Tuning a minibinder against a YdcH family protein

The target was a YdcH family protein from Nitrospirota.

Target sequence: MEREDRVIEMLRQKNWQFRHLEKLHGQLDQSLQEMTRRRVLTPQEEIQKKEFQKKKLAAKDEMTTMIRHFQMGEGADLKSARSNPPLSARGH

Starting binder, 75 residues: EEEEEEEEEEEEEIAELAGLSIEELQNMLRFLQDMESELLNRAASSDSPSDRDLLAYIRRQIAIIEAALAARMSS

Predicted structure:
């Protein structure tokens, strides 16, 4: 039902970076689940877990940005300023 | 012994990266290299199968991106 599902499918087919981020996100999730299952983490391991959570979120944010950017390219014909604040220079 | 199919797949992925800018490739490379460093530090004191899978994936992606950048910079 979701228009995003169609965009995601197109990005998978056409965009190496999107496929890469999707795989990366899944593998980070797997590593995080293993860390969380142990329940006993050293302070160093807590820092590493937080870093992996941050990178997983960054991958998801990037995929979301790509979806919106793709929709803006198609929706430029709609003449709506979908993101009035510029999204163009979102570096990490 | 099916290793030859992996090389063909890598070449196709490198060709797909030709559509990305050098800046995009460099940003992705920096992100992955940072993760690689973290995983190598963890490997010194941790034995996690998922971390090893993640490291292997990251190293593969780094190699692909480095090859794409090298092709761009040698022209």
């Amino acid at each position: 039902m979701e228009r995003e599902d169609r965009v995601i499918e197109m990005l998978r087919q056409k965009n190496w970076q999107f496929r890469h981020l999707e795989k990366l996100h899944g593998q980070l999730d797997q590593s995080l689940q293993e860390m969380t299952r142990r329940r006993v983490l050293t302070p160093q391991e807590e820092i590493q877990k937080k870093e992996f959570q941050k990178k997983k979120l960054a991958a998801k944010d990037e995929m979301t940005t790509m979806i919106r950017h793709f929709q803006m390219g198609e929706g430029a014909d709609l003449k709506s300023a979908r993101s009035n604040p510029p999204l163009s220079a979102r570096g990490h | 012994e099916e290793e030859e199919e992996e090389e063909e797949e890598e070449e196709e992925e490198i060709a797909e990266l030709a559509g990305l800018s050098i800046e995009e490739l460099q940003n992705m490379l920096r992100f992955l290299q940072d993760m690689e460093s973290e995983l190598l530090n963890r490997a010194a004191s941790s034995d996690s199968p998922s971390d090893r899978d993640l490291l292997a994936y990251i190293r593969r992606q780094i190699a692909i991106i480095e090859a794409a950048l090298a092709a761009r910079m040698s022209s």

All structures and binding effects described here are computational predictions, and none was measured in an experiment.

The first step was M35I+S46R. The binder's M35, on its second helix, rested against target L24, L28 and K55, while S46, in a loop, had no steady partner. The pair was predicted to boost binding and became the current lead. I35 kept those contacts and added target F52, and R46 formed a salt bridge with target E45, despite lying near the positively charged R38. Either the branched hydrophobic side chain or the new charge pair could account for the gain.

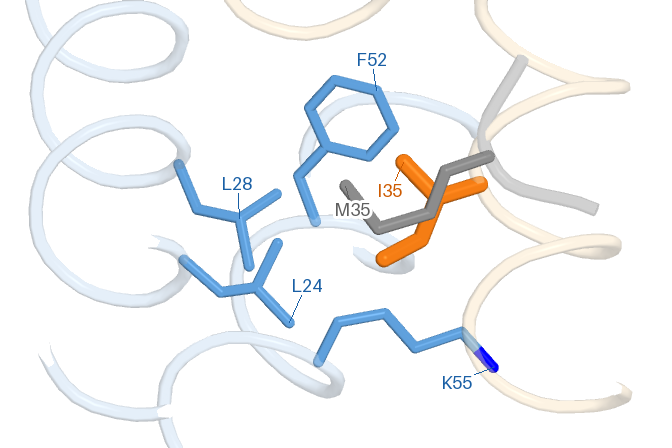
M35I beside target L24, L28, F52 and K55, with the old side chain in gray, the new one in orange and target residues in blue. Only one of the repeated predictions is pictured each time, with dashes for its possible hydrogen bonds; the text counts only contacts that most of the models share.

Step two, E38I, replaced a second-helix glutamate that lay against target Q48 and F52. It outperformed the current lead in silico and was carried forward. The isoleucine touched both residues as well as target E51. A nonpolar side chain probably suits the aromatic ring of F52 better, and it also removes a negative charge from the vicinity of E51.

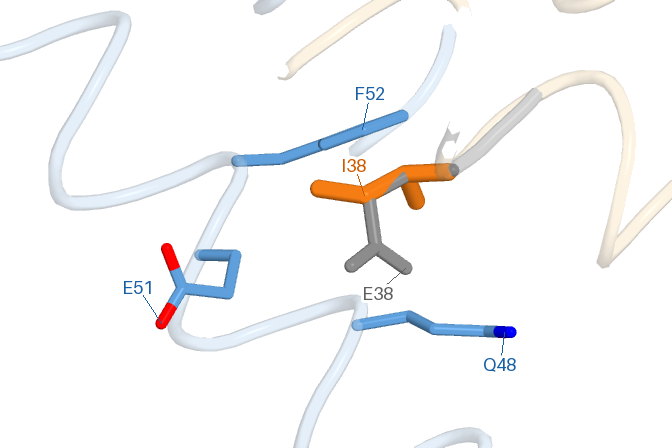
E38I with target Q48, E51 and F52.

Next came N41Q, on the same helix, where the asparagine only grazed target Q48. The score was essentially unchanged, and the substitution was not kept. Glutamine brushed target Q44 and Q48 just as lightly, so this position seemed too peripheral for a longer amide to matter.

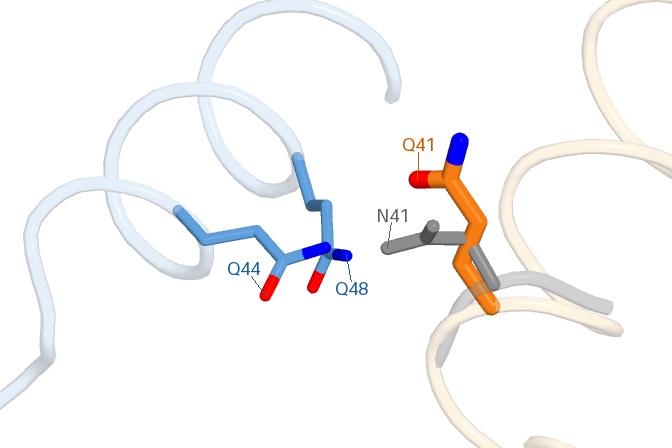
N41Q with target Q44 and Q48.

Step four was E13Y+M28W. Both old residues, E13 on the first helix and M28 on the second, leaned on target W16, and M28 also met Q17. The result was far inferior by the score. Y13 touched target W16 and H20, but W28 turned to H20 and L21, and the binder's E16 lost its salt bridge to target R19. Two large rings may have crowded this end of the site.

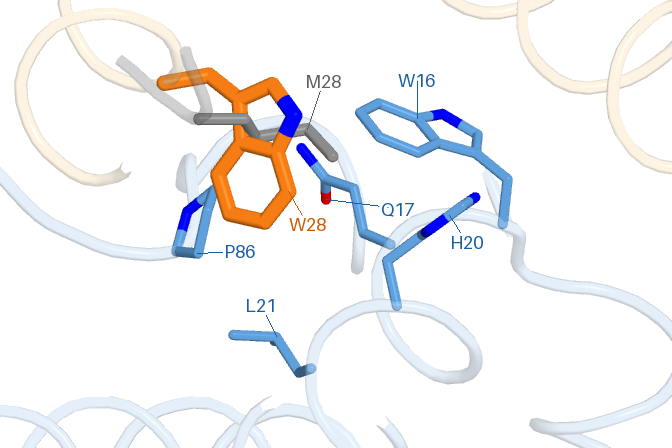
M28W with target W16, Q17, H20, L21 and P86.

D53I+L54P altered the third helix, where D53 skimmed target Q27 and L54 sat against Q27, L28 and F52. This was computed to be unfavorable. The binder shifted its pose, with I53 reaching target Q27 and L28 and P54 hardly touching anything. Proline cannot donate a backbone hydrogen bond, so it may have distorted the helix besides giving up the leucine's packing.

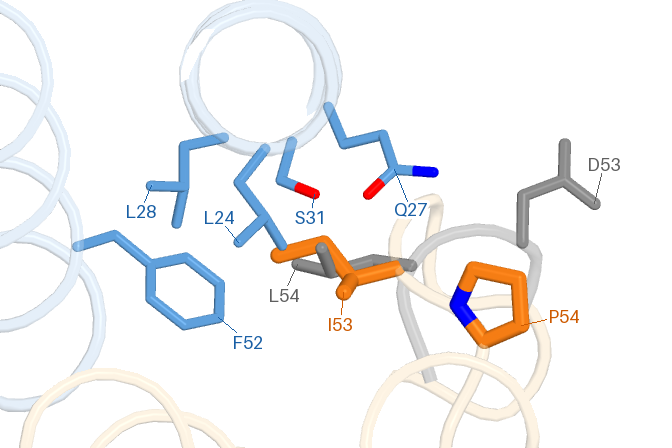
L54P and D53I with target L24, Q27, L28, S31 and F52.

In step six, Y57H replaced a third-helix tyrosine that hydrogen-bonded to both the side chain and backbone of target H20 and lay across H20, K23, L24 and Q27. The variant underperformed in silico. Histidine kept one bond to H20 but lost the backbone bond and the Q27 contact, probably because its smaller ring could not span the same stretch.

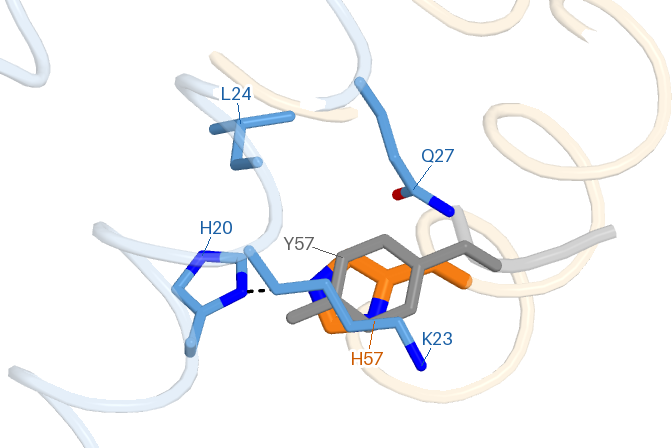
Y57H with target H20, K23, L24 and Q27.

S50N changed a serine near the start of the third helix that nestled against target Q30, S31 and E34, making two hydrogen bonds to E34. It was predicted to diminish binding. Asparagine bonded to target S31 instead and let go of E34, while the binder's D51 lost its own bond to S31. The larger amide apparently disturbed a small polar network.

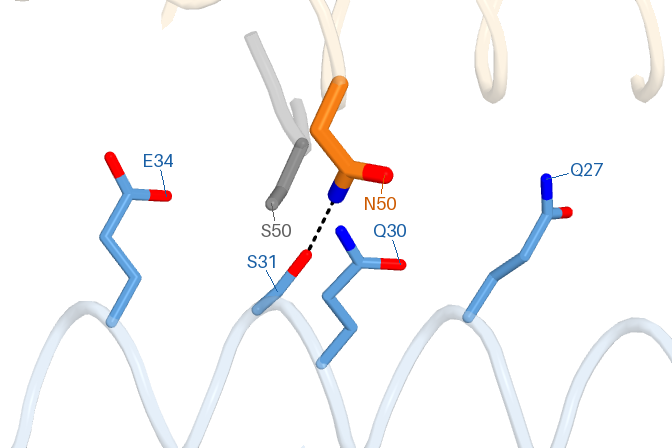
S50N with target Q27, Q30, S31 and E34.

Step eight combined M28Q+I64S. The methionine had contacted target W16 and Q17, and I64, on the third helix, just reached W16. This design was inferior by the score. Q28 hydrogen-bonded to target H20 and E62, and S64 had no lasting contact. The new polar bonds likely failed to make up for the nonpolar cover taken from W16.

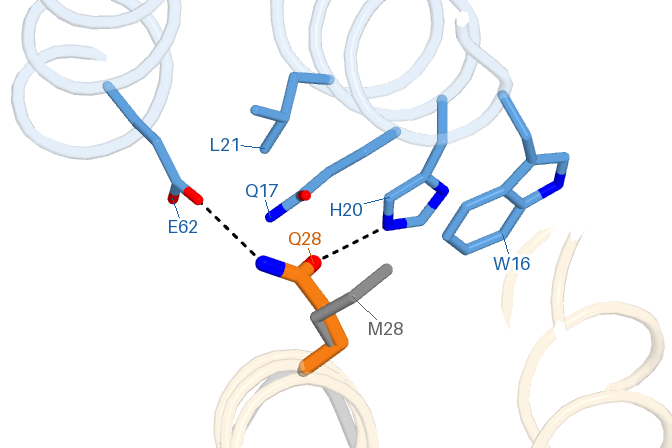
M28Q with target W16, Q17, H20, L21 and E62.

E13Y was then tried alone, again replacing the glutamate beside target W16. It was computed to be unfavorable. Tyrosine still touched W16, but the binder's Q61 lost that contact and M28 lost target Q17, suggesting that the ring displaced its neighbors. The drop was smaller than in step four, so M28W had probably added harm there.

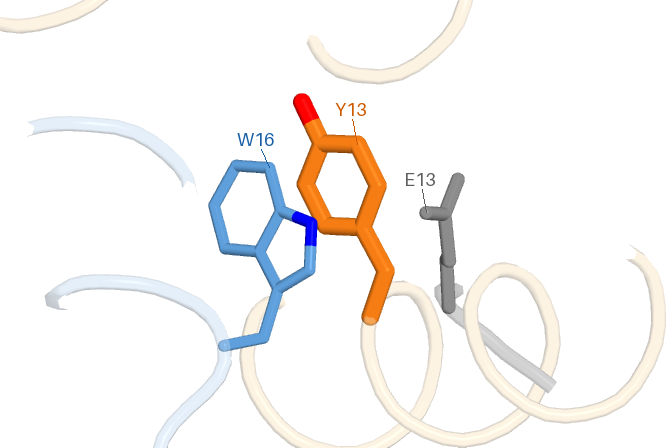
E13Y with target W16.

Step ten, E13Q+L17M, changed two first-helix residues that both bordered target W16. The pair underperformed in silico. Both replacements still met the tryptophan, although the binder's Q61 no longer did, and its S50 loosened from target E34. The contacts offered no clear explanation.

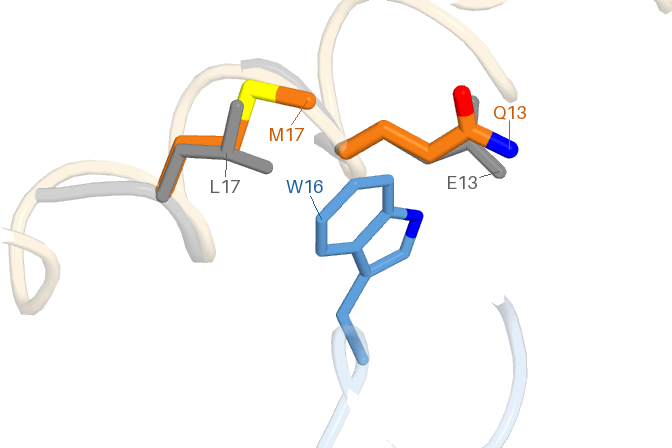
E13Q and L17M with target W16.

E16W+L54Y followed. The binder's E16 had touched target W16 and formed a salt bridge with R19, while L54 had met Q27, L28 and F52. Binding was predicted to diminish sharply. The pose moved, the new tryptophan spread over target N15, W16 and Q17, and Y54 missed F52. On the second helix, F31 lost target A58 and I35 lost L24, so the added bulk may have pried the central packing apart.

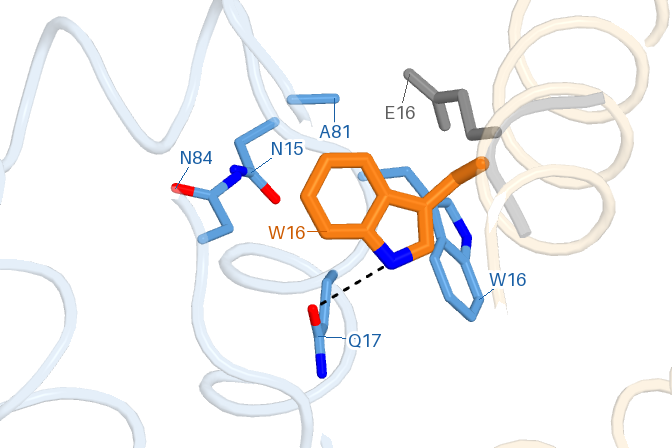
E16W with target N15, W16, Q17, A81 and N84, the old binder overlaid on the new pose.

Step twelve was F31W+I35V, in the middle of the second helix. F31 had packed against target L24, K55 and A58, and I35 against L24, L28, F52 and K55. The combination was computed to be strongly unfavorable. W31 traded target A58 for L28, and V35 retained only K55. The larger ring apparently could not fill in for the shortened neighbor, though neither substitution was tested alone.

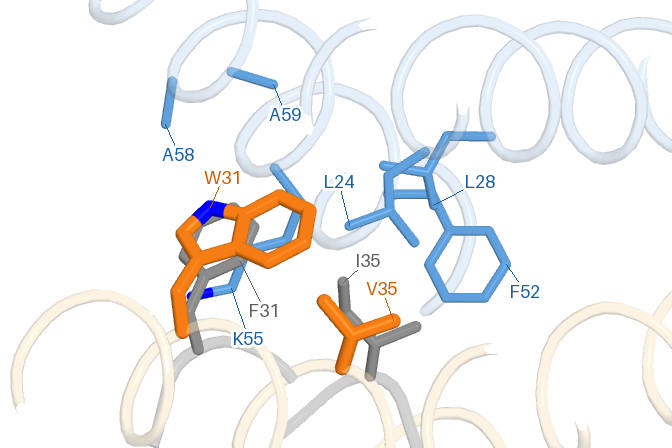
F31W and I35V with target L24, L28, F52, K55, A58 and A59.

S50Y+D51F involved the serine bonded to target E34 and the adjacent aspartate, bonded to target S31. It proved inferior by the score. Y50 lay on target Q30 and E34, and F51 on S31, M35 and F52, but the hydrogen bonds were gone. As with S50N, this patch seemed to prefer the original short polar side chains.

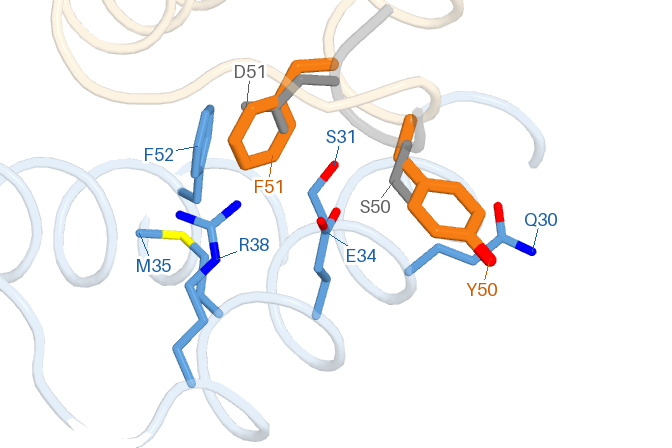
S50Y and D51F with target Q30, S31, E34, M35, R38 and F52.

Step fourteen paired D34W+Y57T. The binder's D34, on the second helix, had a salt bridge to target K55, and Y57 stretched from H20 to Q27. The variant underperformed badly in silico. W34 touched target K55 and hydrogen-bonded to E51, while T57 bonded to Q27 but abandoned H20 and L24. Losing the tyrosine plausibly hurt, as it had in step six, and the missing salt bridge may have compounded it.

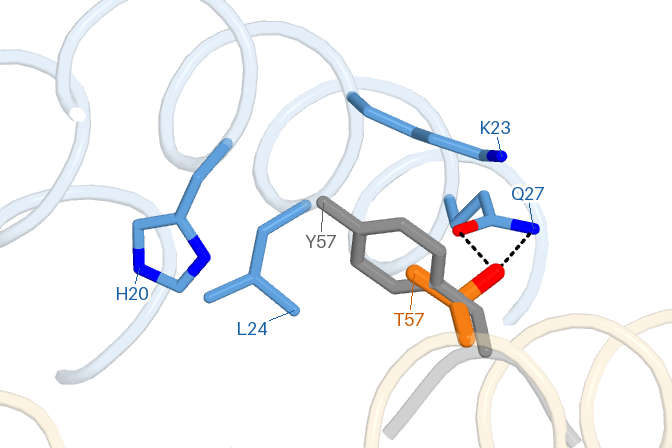
Y57T with target H20, K23, L24 and Q27.

In L20Y+L32T, the old L20, in the loop after the first helix, touched target Q17, and L32, on the second helix, touched H20 and L24. This design was superior by the score and became the current lead. Y20 hydrogen-bonded to target N15 and the backbone of W16 and Q17, and T32 bonded to H20. Both substitutions supplied a hydroxyl where the target offered polar partners, which may explain their joint benefit.

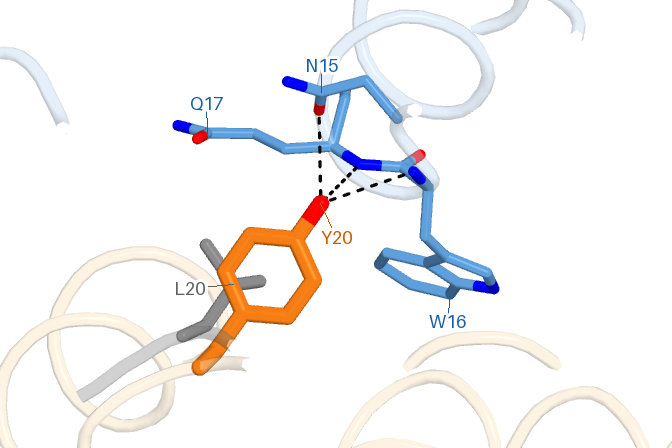
L20Y with target N15, W16 and Q17.

Step sixteen, S48K+L54F, replaced a loop serine bonded to target E34 and the leucine now touching Q27 and F52. Predicted binding stayed about level, and the current lead stood. K48 lost the bond and approached the like-charged target R38, while F54 packed against L24, Q27 and L28. A loss and a gain may have canceled, or neither may have mattered much.

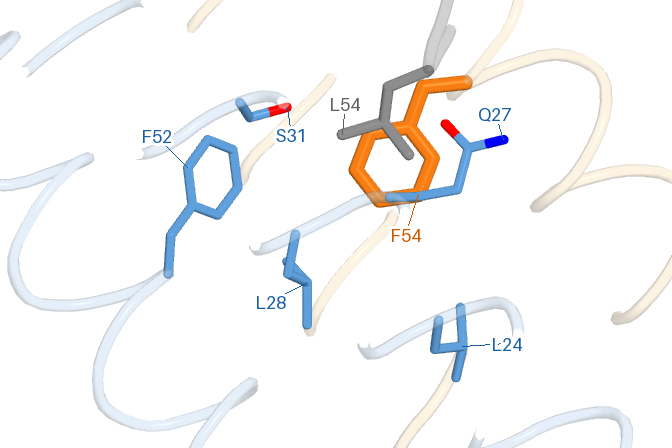
L54F with target L24, Q27, L28, S31 and F52.

L17I+D34E made conservative changes to the leucine against target W16 and the aspartate paired with target K55. The result was far inferior by the score. Both new residues kept those partners, yet the binder's E13 lost its hydrogen bond to target W16, and Q61 lost its W16 contact and its bond to H20. Small shape changes may have unsettled the neighbors, but the contacts did not account for so large a drop.

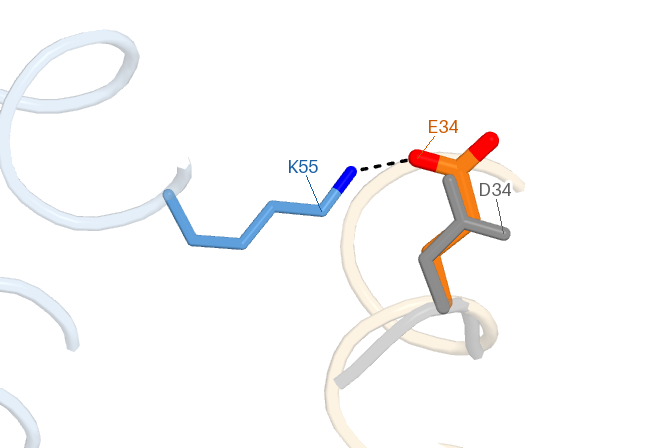
D34E with target K55.

The best design overall came from step fifteen and carried L20Y+L32T+M35I+E38I+S46R. It was far superior to the starting binder by the score, with a confidently predicted interface.

Final binder: EEEEEEEEEEEEEIAELAGYSIEELQNMLRFTQDIESILLNRAASRDSPSDRDLLAYIRRQIAIIEAALAARMSS

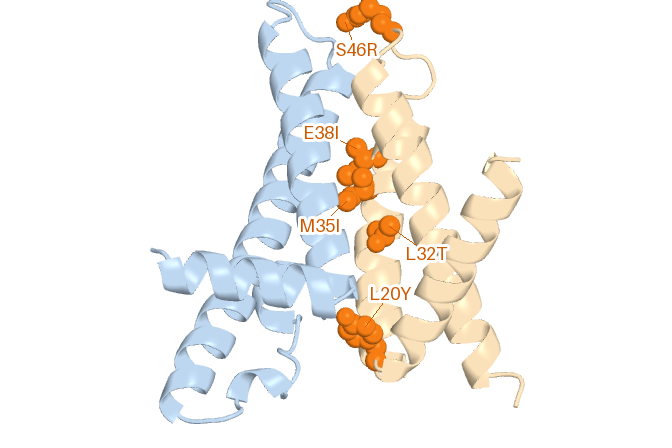
The final complex, with the target in pale blue, the binder in pale orange and side chains that differ from the start as orange spheres.

The predictions favored a hydrophobic center on the binder's second helix, with F31, I35, I38 and L39 covering target L24, L28, F52 and A58. Isoleucine in place of glutamate at 38 was the one gain traced to a single substitution. On the third helix, position 57 favored tyrosine for its reach and its bonding to target H20, while 54 accommodated leucine or, alongside S48K, phenylalanine. Target W16 was best served by the existing ring of binder residues, including E13, E16, L17, M28 and Q61.

Around that center, the predictions favored well-matched polar groups: binder Y20 at target N15 to Q17, T32 at H20, short side chains at 50 and 51 facing Q30, S31 and E34, and salt bridges from binder E16, D34 and R46 to target R19, K55 and E45. They argued against bulky rings at 13, 16, 28, 50 or 51, smaller residues at 35 or 57, and proline in the third helix, though most of those were tested only in pairs.